Minibinder variants against a bacterial ferredoxin

The target was a bacterial ferredoxin, or possibly one domain of it: MLFYFTGTGNCLYAAKQLESDPISIPQVIHQENLVFEDEKIGIVAPVYGHEVPSMVKEFMHKATFKTAYFYMVLTYGNRHGGAALLAKQLCAECGIEPAYINVLLMVDNWLPAFDMDEQRQIDKKVESQLDAIKADLDEGKRIISKVTEEDMAAHQGFVDRMASQPSDAWQHLLKVTEKCIGCGICAKVCPSASMRIVDGKAVHTPGNCQTCLACIHACPQNAISLTVPEKNPNARYRNEHISLQEIIKANQQA

The starting design was a 64-residue minibinder: PTVDDAEEFHHEIIDMIKEESPNGDNVEYVIEALEDILEYEAGNYTPEELQSIDFLILVLEGGQ

Predicted structure:
């Protein structure tokens, strides 16, 4: 049994390579009964600022996982910043003893730092990494990916800077431009119902936004942008193996 | 200050760093340059501008 969270399809692709019928976290998190039992239970999630999205944390705190083998695969685009150790700590907080935690390097969809046209040209060797992870899981290996002092120092610096920010610092990160035609695709791909159509235009409601950038990447008019500089505002990304409809199915809220 | 004022400042400060260095396309260099402003040049900026610089560092570090 495998759960996933995805913004641009990277985690959905990874999840599909590990399990034939992965379960979308945004589609199950609101159920009244979150008790799951299987021989192996896993989570595939991205890291945003070295940690899994808040929705993934919420799911792990609410759920009960009855398994002898709990695992996590954490996708990152450049630096994992101690993500495996932080995920192990999160497991402990949720009463979970993880058997396996590993990191998976994939295309980084973070638009302030990366040009998606350049990122598409980089071979991240995703298939060989997934083959190794599959082999570890099939063998029942009990491995937590190692984290260096440098990784933890980088994470501490990030946490300190985050703590110094106003509580509303992220509320204005996204803007909808005049290119918006009100098609509603951004609302359909949003895992937290943070985008909706009001009077023919997309409106972002912060608060529960996961900062996954699913809406920006999916907009067919390129009508959503960041309020900070983008490396290439004309380049957007979806995993080449995942259709837009698959992301809608994974994330759309009622 | 408004959201539009903050957005304009974000562009200006990033453009300045990119113009002053051949390494301006390197994200790690840009982060270090912003940190150097906070440490050594803070007197040249308003409190609101310093907060915007600090937020930019956070945003650029969030590319994971």
């Amino acid at each position: 049994m495998l759960f996933y969270f995805t913004g641009t399809g990277n985690c959905l692709y990874a999840a599909k390579q590990l399990e034939s019928d992965p379960i979308s976290i945004p589609q199950v998190i609101h159920q009244e009964n979150l008790v799951f039992e299987d021989e192996k239970i896993g989570i595939v999630a991205p890291v945003y600022g070295h940690e899994v999205p808040s929705m993934v944390k919420e799911f792990m705190h609410k759920a009960t996982f009855k398994t002898a083998y709990f695992y996590m695969v954490l996708t990152y685009g450049n630096r994992h910043g101690g993500a495996a150790l932080l995920a192990k700590q999160l497991c402990a907080e949720c009463g979970i003893e993880p058997a396996y935690i590993n990191v998976l390097l994939m295309v980084d969809n973070w638009l302030p730092a990366f040009d998606m046209d350049e990122q598409r040209q980089i071979d991240k060797k995703v298939e060989s990494q997934l083959d190794a992870i599959k082999a570890d899981l099939d063998e029942g290996k009990r491995i937590i990916s190692k984290v260096t002092e440098e990784d933890m120092a980088a994470h501490q610096g990030f946490v300190d800077r985050m703590a110094s920010q106003p509580s509303d610092a992220w509320q204005h990160l996204l803007k909808v431009t005049e290119k918006c035609i009100g098609c509603g695709i951004c609302a359909k791909v949003c895992p937290s119902a943070s985008m909706r159509i009001v009077d023919g235009k997309a409106v972002h409601t912060p608060g529960n936004c996961q900062t996954c950038l699913a809406c920006i990447h999916a907009c067919p008019q390129n009508a959503i942008s960041l309020t900070v500089p983008e490396k290439n505002p004309n380049a957007r990304y979806r995993n080449e193996h995942i259709s837009l409809q698959e992301i809608i199915k994974a994330n759309q809220q009622a | 200050p408004t959201v539009d004022d903050a957005e304009e400042f974000h562009h200006e400060i990033i453009d300045m760093i990119k113009e002053e260095s051949p390494n301006g396309d390197n994200v790690e260099y840009v982060i270090e340059a912003l940190e150097d402003i906070l440490e050594y040049e803070a007197g040249n900026y308003t409190p609101e501008e310093l907060q915007s610089i600090d937020f930019l560092i956070l945003v650029l570090e969030g590319g994971q």

All structures and effects on binding described here came from computational prediction, not from laboratory measurement.

The first variant carried F55→Y + E61→N in the binder's third helix, and with these mutations the binder was predicted to bind about equally well. Y55 kept an aromatic ring against target Q165, A169 and V228, and traded contact with W170 for a hydrogen bond to the A169 backbone. N61 stayed against target F158 but lost the salt bridge to R161. The starting design remained the incumbent, the best design so far and the base for the next variant.

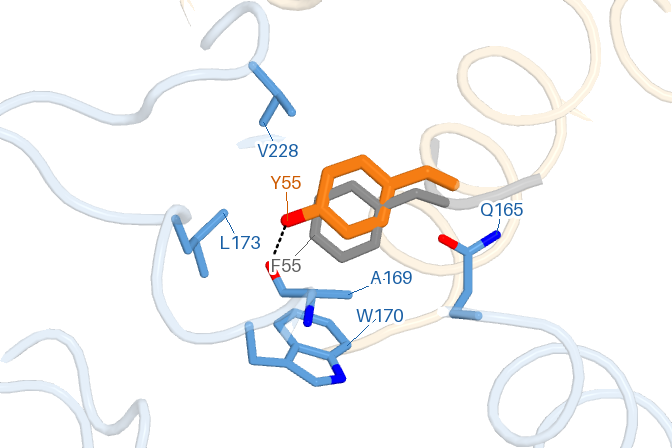
F55→Y, with the old side chain in gray, the new one in orange, and target Q165, A169, W170, L173 and V228 in blue. In every panel, a dashed line is a polar contact in that particular model; the text follows the consensus of the predictions, so the two can differ.

D54→W, also in the third helix, was predicted to be strongly unfavorable for binding. The aspartate had formed a salt bridge with target R161 and hydrogen bonds with S164 and Q165; tryptophan merely lay against all three. Farther away, binder V3 and E7 lost their contacts while I13, I17 and S21 gained new ones, suggesting that the bulky ring shifted the whole binder.

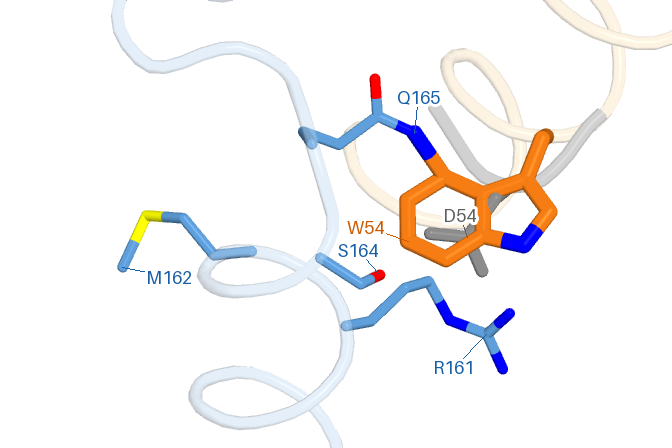
D54→W beside target R161, M162, S164 and Q165.

E7→N + I57→D likely disfavored complex formation, by a large computed margin. In the binder's first helix, E7 had paired with target K175 and touched T227, while I57 in the third had rested against target R161. The variant could not be placed reliably on the target, so its contacts were unknown and neither mutation could be blamed alone.

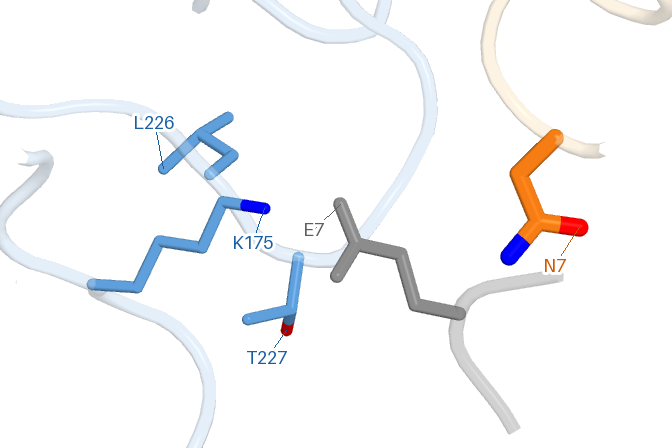
E7→N laid onto the earlier design's pose, near target K175, L226 and T227.

Predicted binding after D54→Y was weaker. Tyrosine only grazed target S164 and Q165, giving up the aspartate's hydrogen bonds and its salt bridge to R161. As with tryptophan, a large ring seemed a poor match for this polar patch.

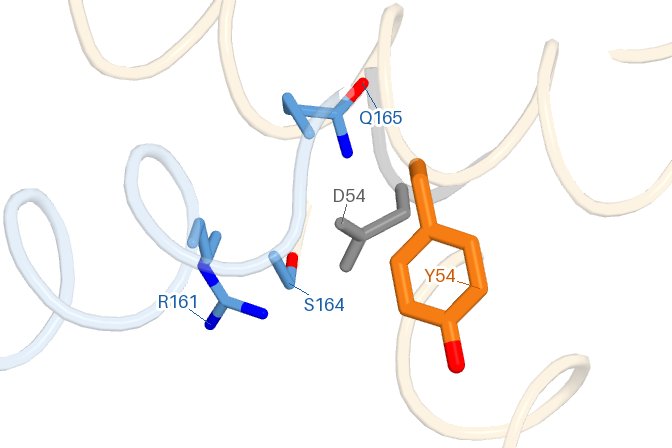
D54→Y with target R161, S164 and Q165.

With G63→V in its C-terminal loop, the binder was expected to bind about as well as before. Glycine had hardly reached target D108 and W110, whereas valine settled against N78, W110 and F114. Binder E61 meanwhile lost contact with target F158. The added packing brought no net benefit, and the mutation was not kept.

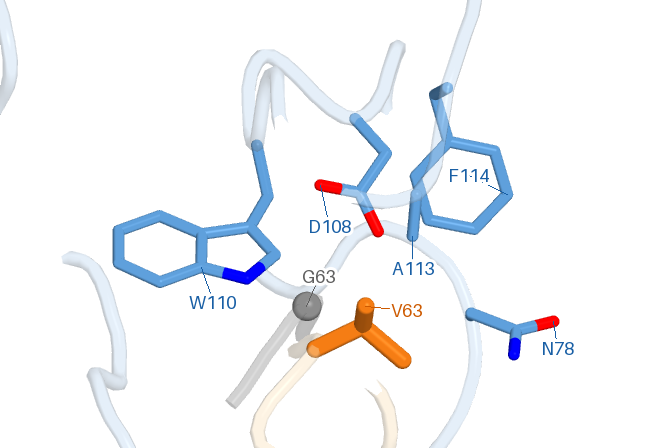
G63→V among target N78, D108, W110, A113 and F114.

H10→Y + L58→I had essentially no effect on modelled binding. In the first helix, Y10 added target T227 to the histidine's contacts with V228 and P229. In the third, I58 met the same target residues as leucine: F158, R161, M162, Q165 and W170, a largely hydrophobic surface that apparently accepted either isomer. Elsewhere, binder E28 lost its salt bridge to target R79, and binder E61 left target F158.

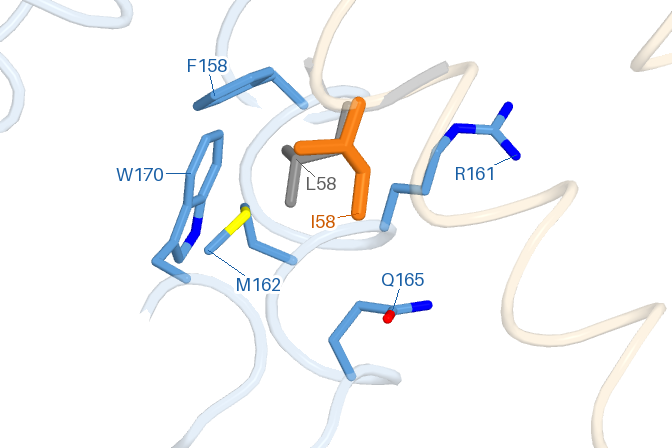
L58→I against target F158, R161, M162, Q165 and W170.

D54→Q was predicted to leave complex formation about unaffected. Glutamine still lay against target R161 and hydrogen-bonded to it, in place of the salt bridge and the bonds to S164 and Q165. Binder Q51 gained a backbone hydrogen bond with target Q165, and binder H10 lost touch with target P229. A polar link to R161 appeared sufficient at position 54, even without a charge.

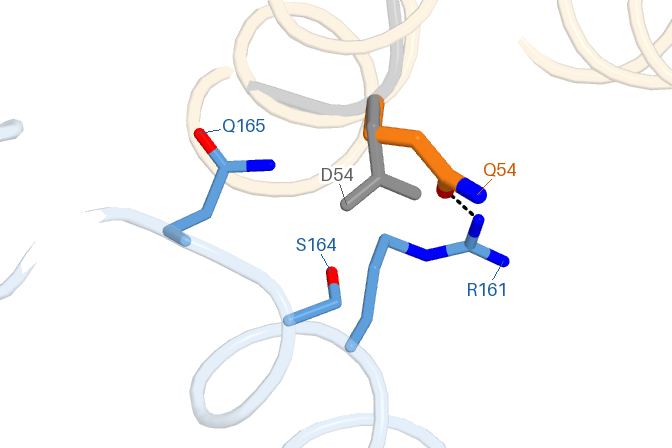
D54→Q near target R161, S164 and Q165.

Computed binding after G62→Y, at the end of the third helix, was stronger. Glycine had only brushed target G49, W110 and F158. Tyrosine packed against those three as well as Y48, M162, W170 and T211, hydrogen-bonded to T211, and made a backbone-to-backbone hydrogen bond with G49. It probably filled a vacant, aromatic-rich pocket, burying its ring while satisfying a polar partner. This variant became the incumbent, and Y62 was carried forward.

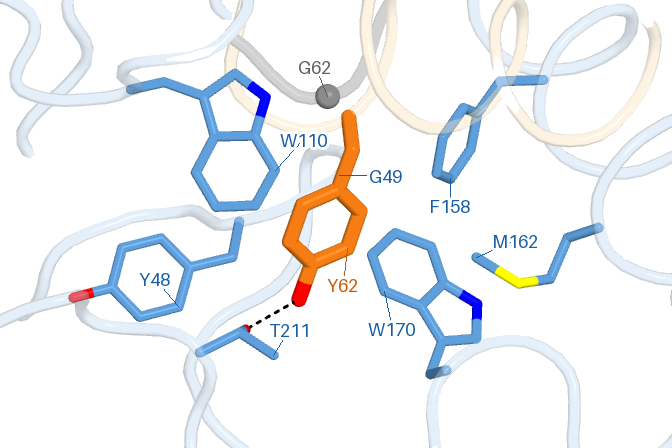
G62→Y among target Y48, G49, W110, F158, M162, W170 and T211.

With D25→M + E28→Q, the binder was predicted to bind about as well as the new incumbent. Loop residue 25 held target K231 through a backbone hydrogen bond, which survived the change of side chain. In the second helix, Q28 gave up the salt bridge to target R79 and scarcely reached it, suggesting that this charge pair was dispensable.

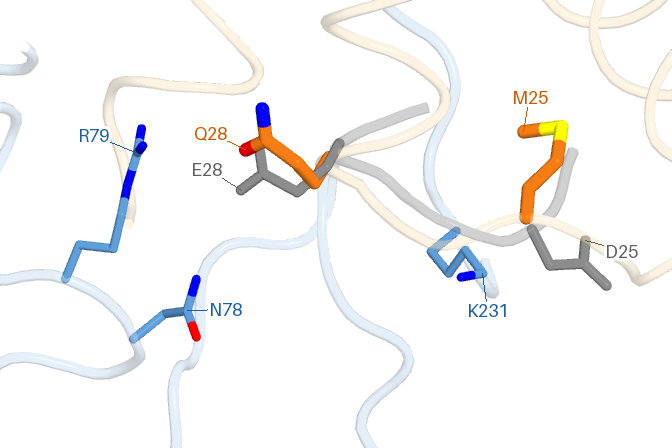
D25→M + E28→Q with target N78, R79 and K231.

D54→N had no appreciable effect on predicted binding. Like glutamine, asparagine stayed against target R161 and replaced the aspartate's polar contacts with a hydrogen bond to that arginine. Binder F55 gained contact with target V228, while binder Q51 lost a hydrogen bond to target Q165 and binder Y62 left target M162. A neutral amide again seemed adequate, but D54 stayed.

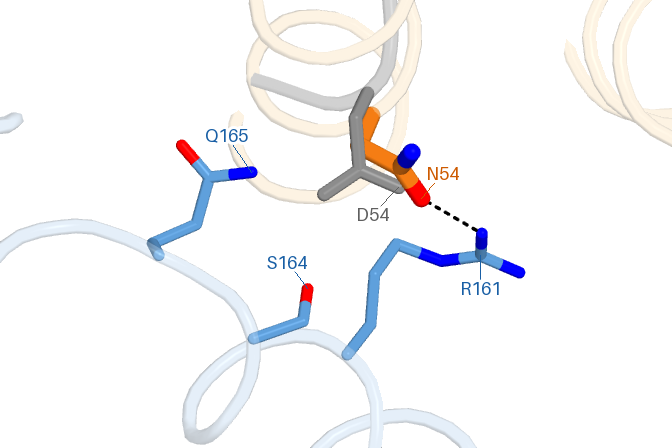
D54→N beside target R161, S164 and Q165.

D54→T + L56→D was computed to disfavor complex formation heavily. The original residues had engaged target R161, S164 and Q165 from position 54 and target V228 from position 56, but the variant had no dependable bound structure. Placing a charge next to a hydrophobic valine was a plausible cause, although threonine could also have contributed.

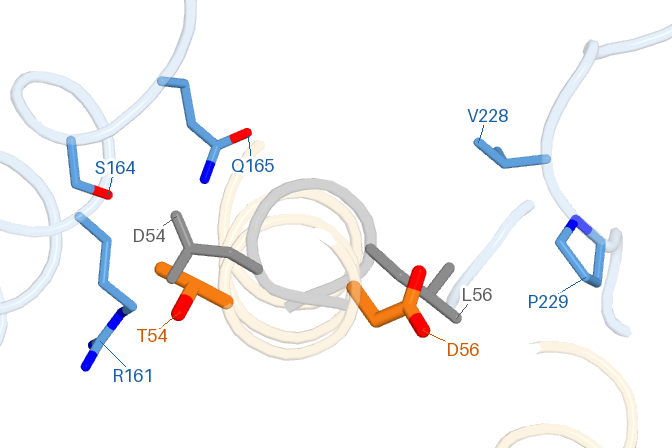
D54→T + L56→D with target R161, S164, Q165, V228 and P229.

Modelled binding after F55→Q was far weaker. In the incumbent, the phenyl ring lay against target A169 and W170. Glutamine offered only a hydrogen bond to the A169 backbone; binder Y62 also lost target M162, though binder V59 gained target V228. The polar bond apparently could not make up for the ring's hydrophobic packing.

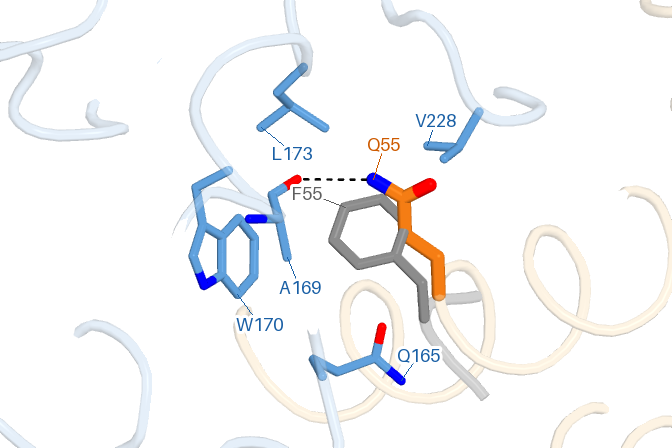
F55→Q near target Q165, A169, W170, L173 and V228.

With H11→Y + F55→N, the binder was expected to bind worse. Y11 touched target P229 as histidine had, while N55 exchanged packing against target A169 and W170 for a hydrogen bond to Q165. Among other shifts, binder L56 and Y62 lost target V228 and M162, respectively. Removal of the ring at 55 was the likelier cause, though it was not isolated here.

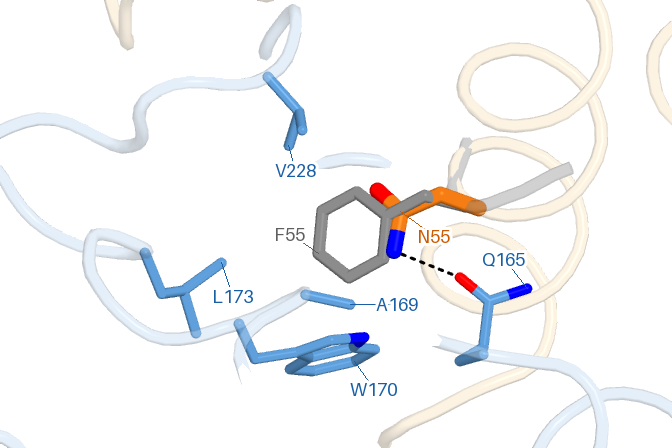
F55→N with target Q165, A169, W170, L173 and V228.

F55→M was unfavorable for predicted binding. Methionine preserved contact with target A169 and W170 and added Q165, but binder Q51 lost its hydrogen bond to that glutamine and binder E61 left target F158. Hydrophobicity alone seemed insufficient, perhaps because a flexible chain fitted less well than a flat, rigid ring.

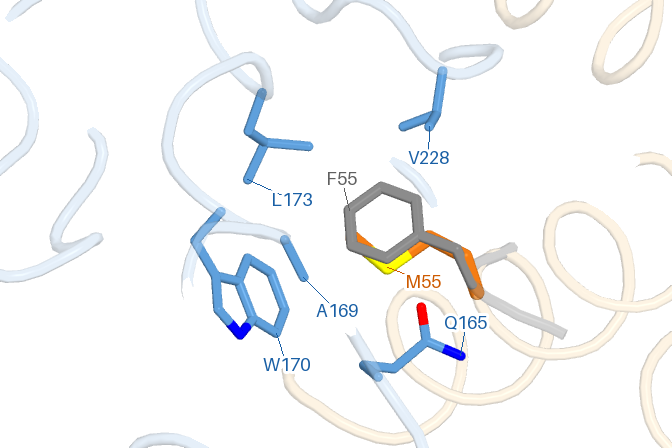
F55→M beside target Q165, A169, W170, L173 and V228.

E7→I likely left complex formation unaffected, according to the prediction. Isoleucine kept the contact with target T227 and lost the salt bridge to K175. Binder D4, about a helical turn away, paired with that lysine instead and may have compensated. The incumbent kept E7.

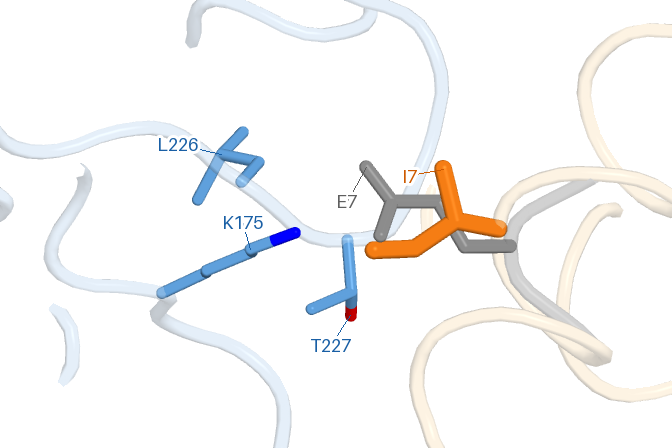
E7→I near target K175, L226 and T227.

Binding after Q51→V + F55→L was predicted to be weaker. V51 still touched target P166 but could not hydrogen-bond to Q165 through its side chain. L55 met target Q165 instead of A169 and W170, and binder Y62 lost target M162. The result fitted a preference for an aromatic residue at 55, although either mutation could have been responsible.

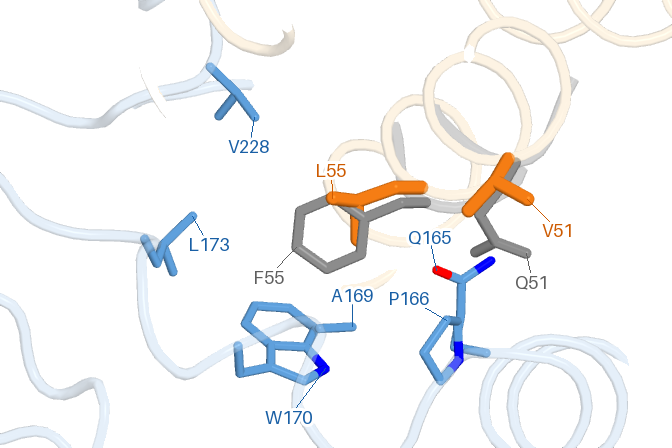
Q51→V + F55→L with target Q165, P166, A169 and W170.

With I57→E + Y62→M, the binder was computed to bind worse. E57 turned a packing contact with target R161 into a salt bridge, and binder D54 lost its hydrogen bond to target S164. M62 retained target W110, F158 and W170 but gave up Y48, G49, M162 and T211, hydrogen bonds included. Incomplete filling of the pocket was a reasonable explanation, but it could not be separated from the change at 57.

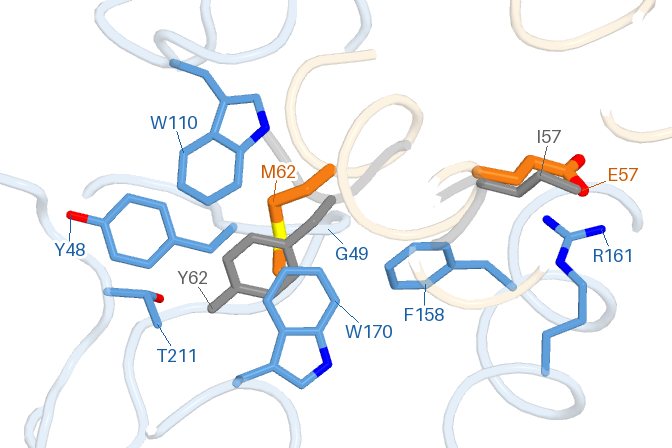
I57→E + Y62→M among target Y48, G49, W110, F158, R161, W170 and T211.

H10→S + E28→D was favorable for modelled binding. The smaller S10 kept target P229 but let go of V228, which binder F55 now touched. D28 maintained the salt bridge to target R79 with a shorter side chain. These modest changes did not clearly explain the gain, and neither mutation was tried alone. Both were kept.

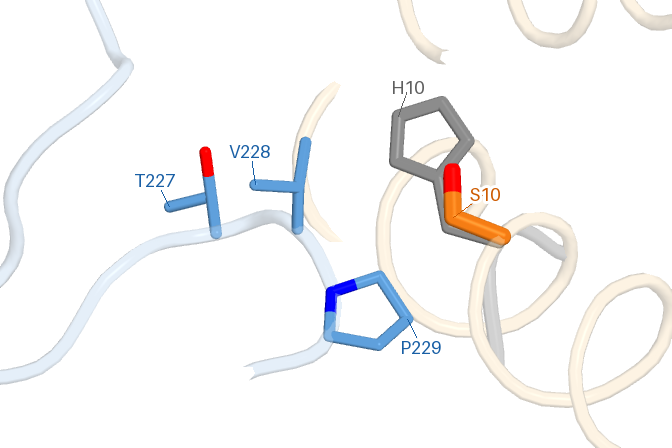
H10→S beside target T227, V228 and P229.

That variant was the best overall. It differed from the starting design by H10→S + E28→D + G62→Y and was predicted to bind far better, with a confidently modelled interface.

Its sequence was: PTVDDAEEFSHEIIDMIKEESPNGDNVDYVIEALEDILEYEAGNYTPEELQSIDFLILVLEYGQ

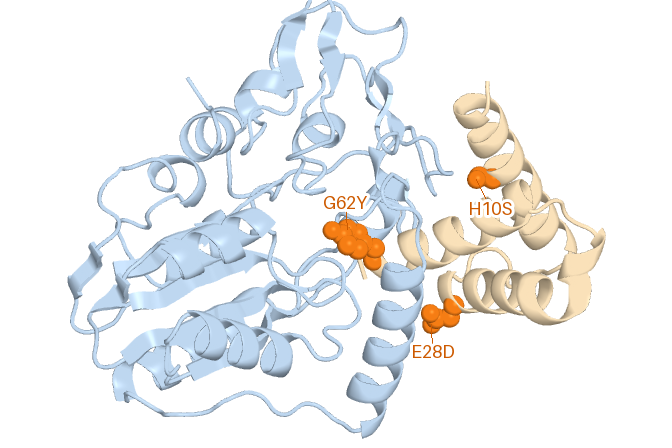
The whole final complex, with the target in pale blue, the binder in pale orange, and the side chains from H10→S + E28→D + G62→Y as orange spheres.

The predictions favored an interface carried by the binder's third helix, with two aromatic anchors. Position 62 did best with tyrosine, which reached the pocket lined by target Y48, W110, F158 and W170 and hydrogen-bonded to G49 and T211. Position 55 preferred a ring beside target A169 and W170: phenylalanine, or tyrosine in one paired variant. Between them, position 58 accepted leucine or, also in a pair, isoleucine. Position 54 suited aspartate, asparagine or glutamine, each able to bond to target R161. Binder V59 and L60 covered target P112 but were never varied. Outside this helix, the predictions favored S10 together with D28, while the salt bridges from binder positions 7 and 28 each appeared dispensable.

The changes to avoid, on these predictions, were bulky aromatics at 54 and non-aromatic residues at 55. Acidic replacements for the hydrophobic L56 or I57, and methionine at 62, also warranted caution, although they were seen only alongside other mutations. Extra contacts, such as those from valine at 63, did not by themselves ensure better predicted binding.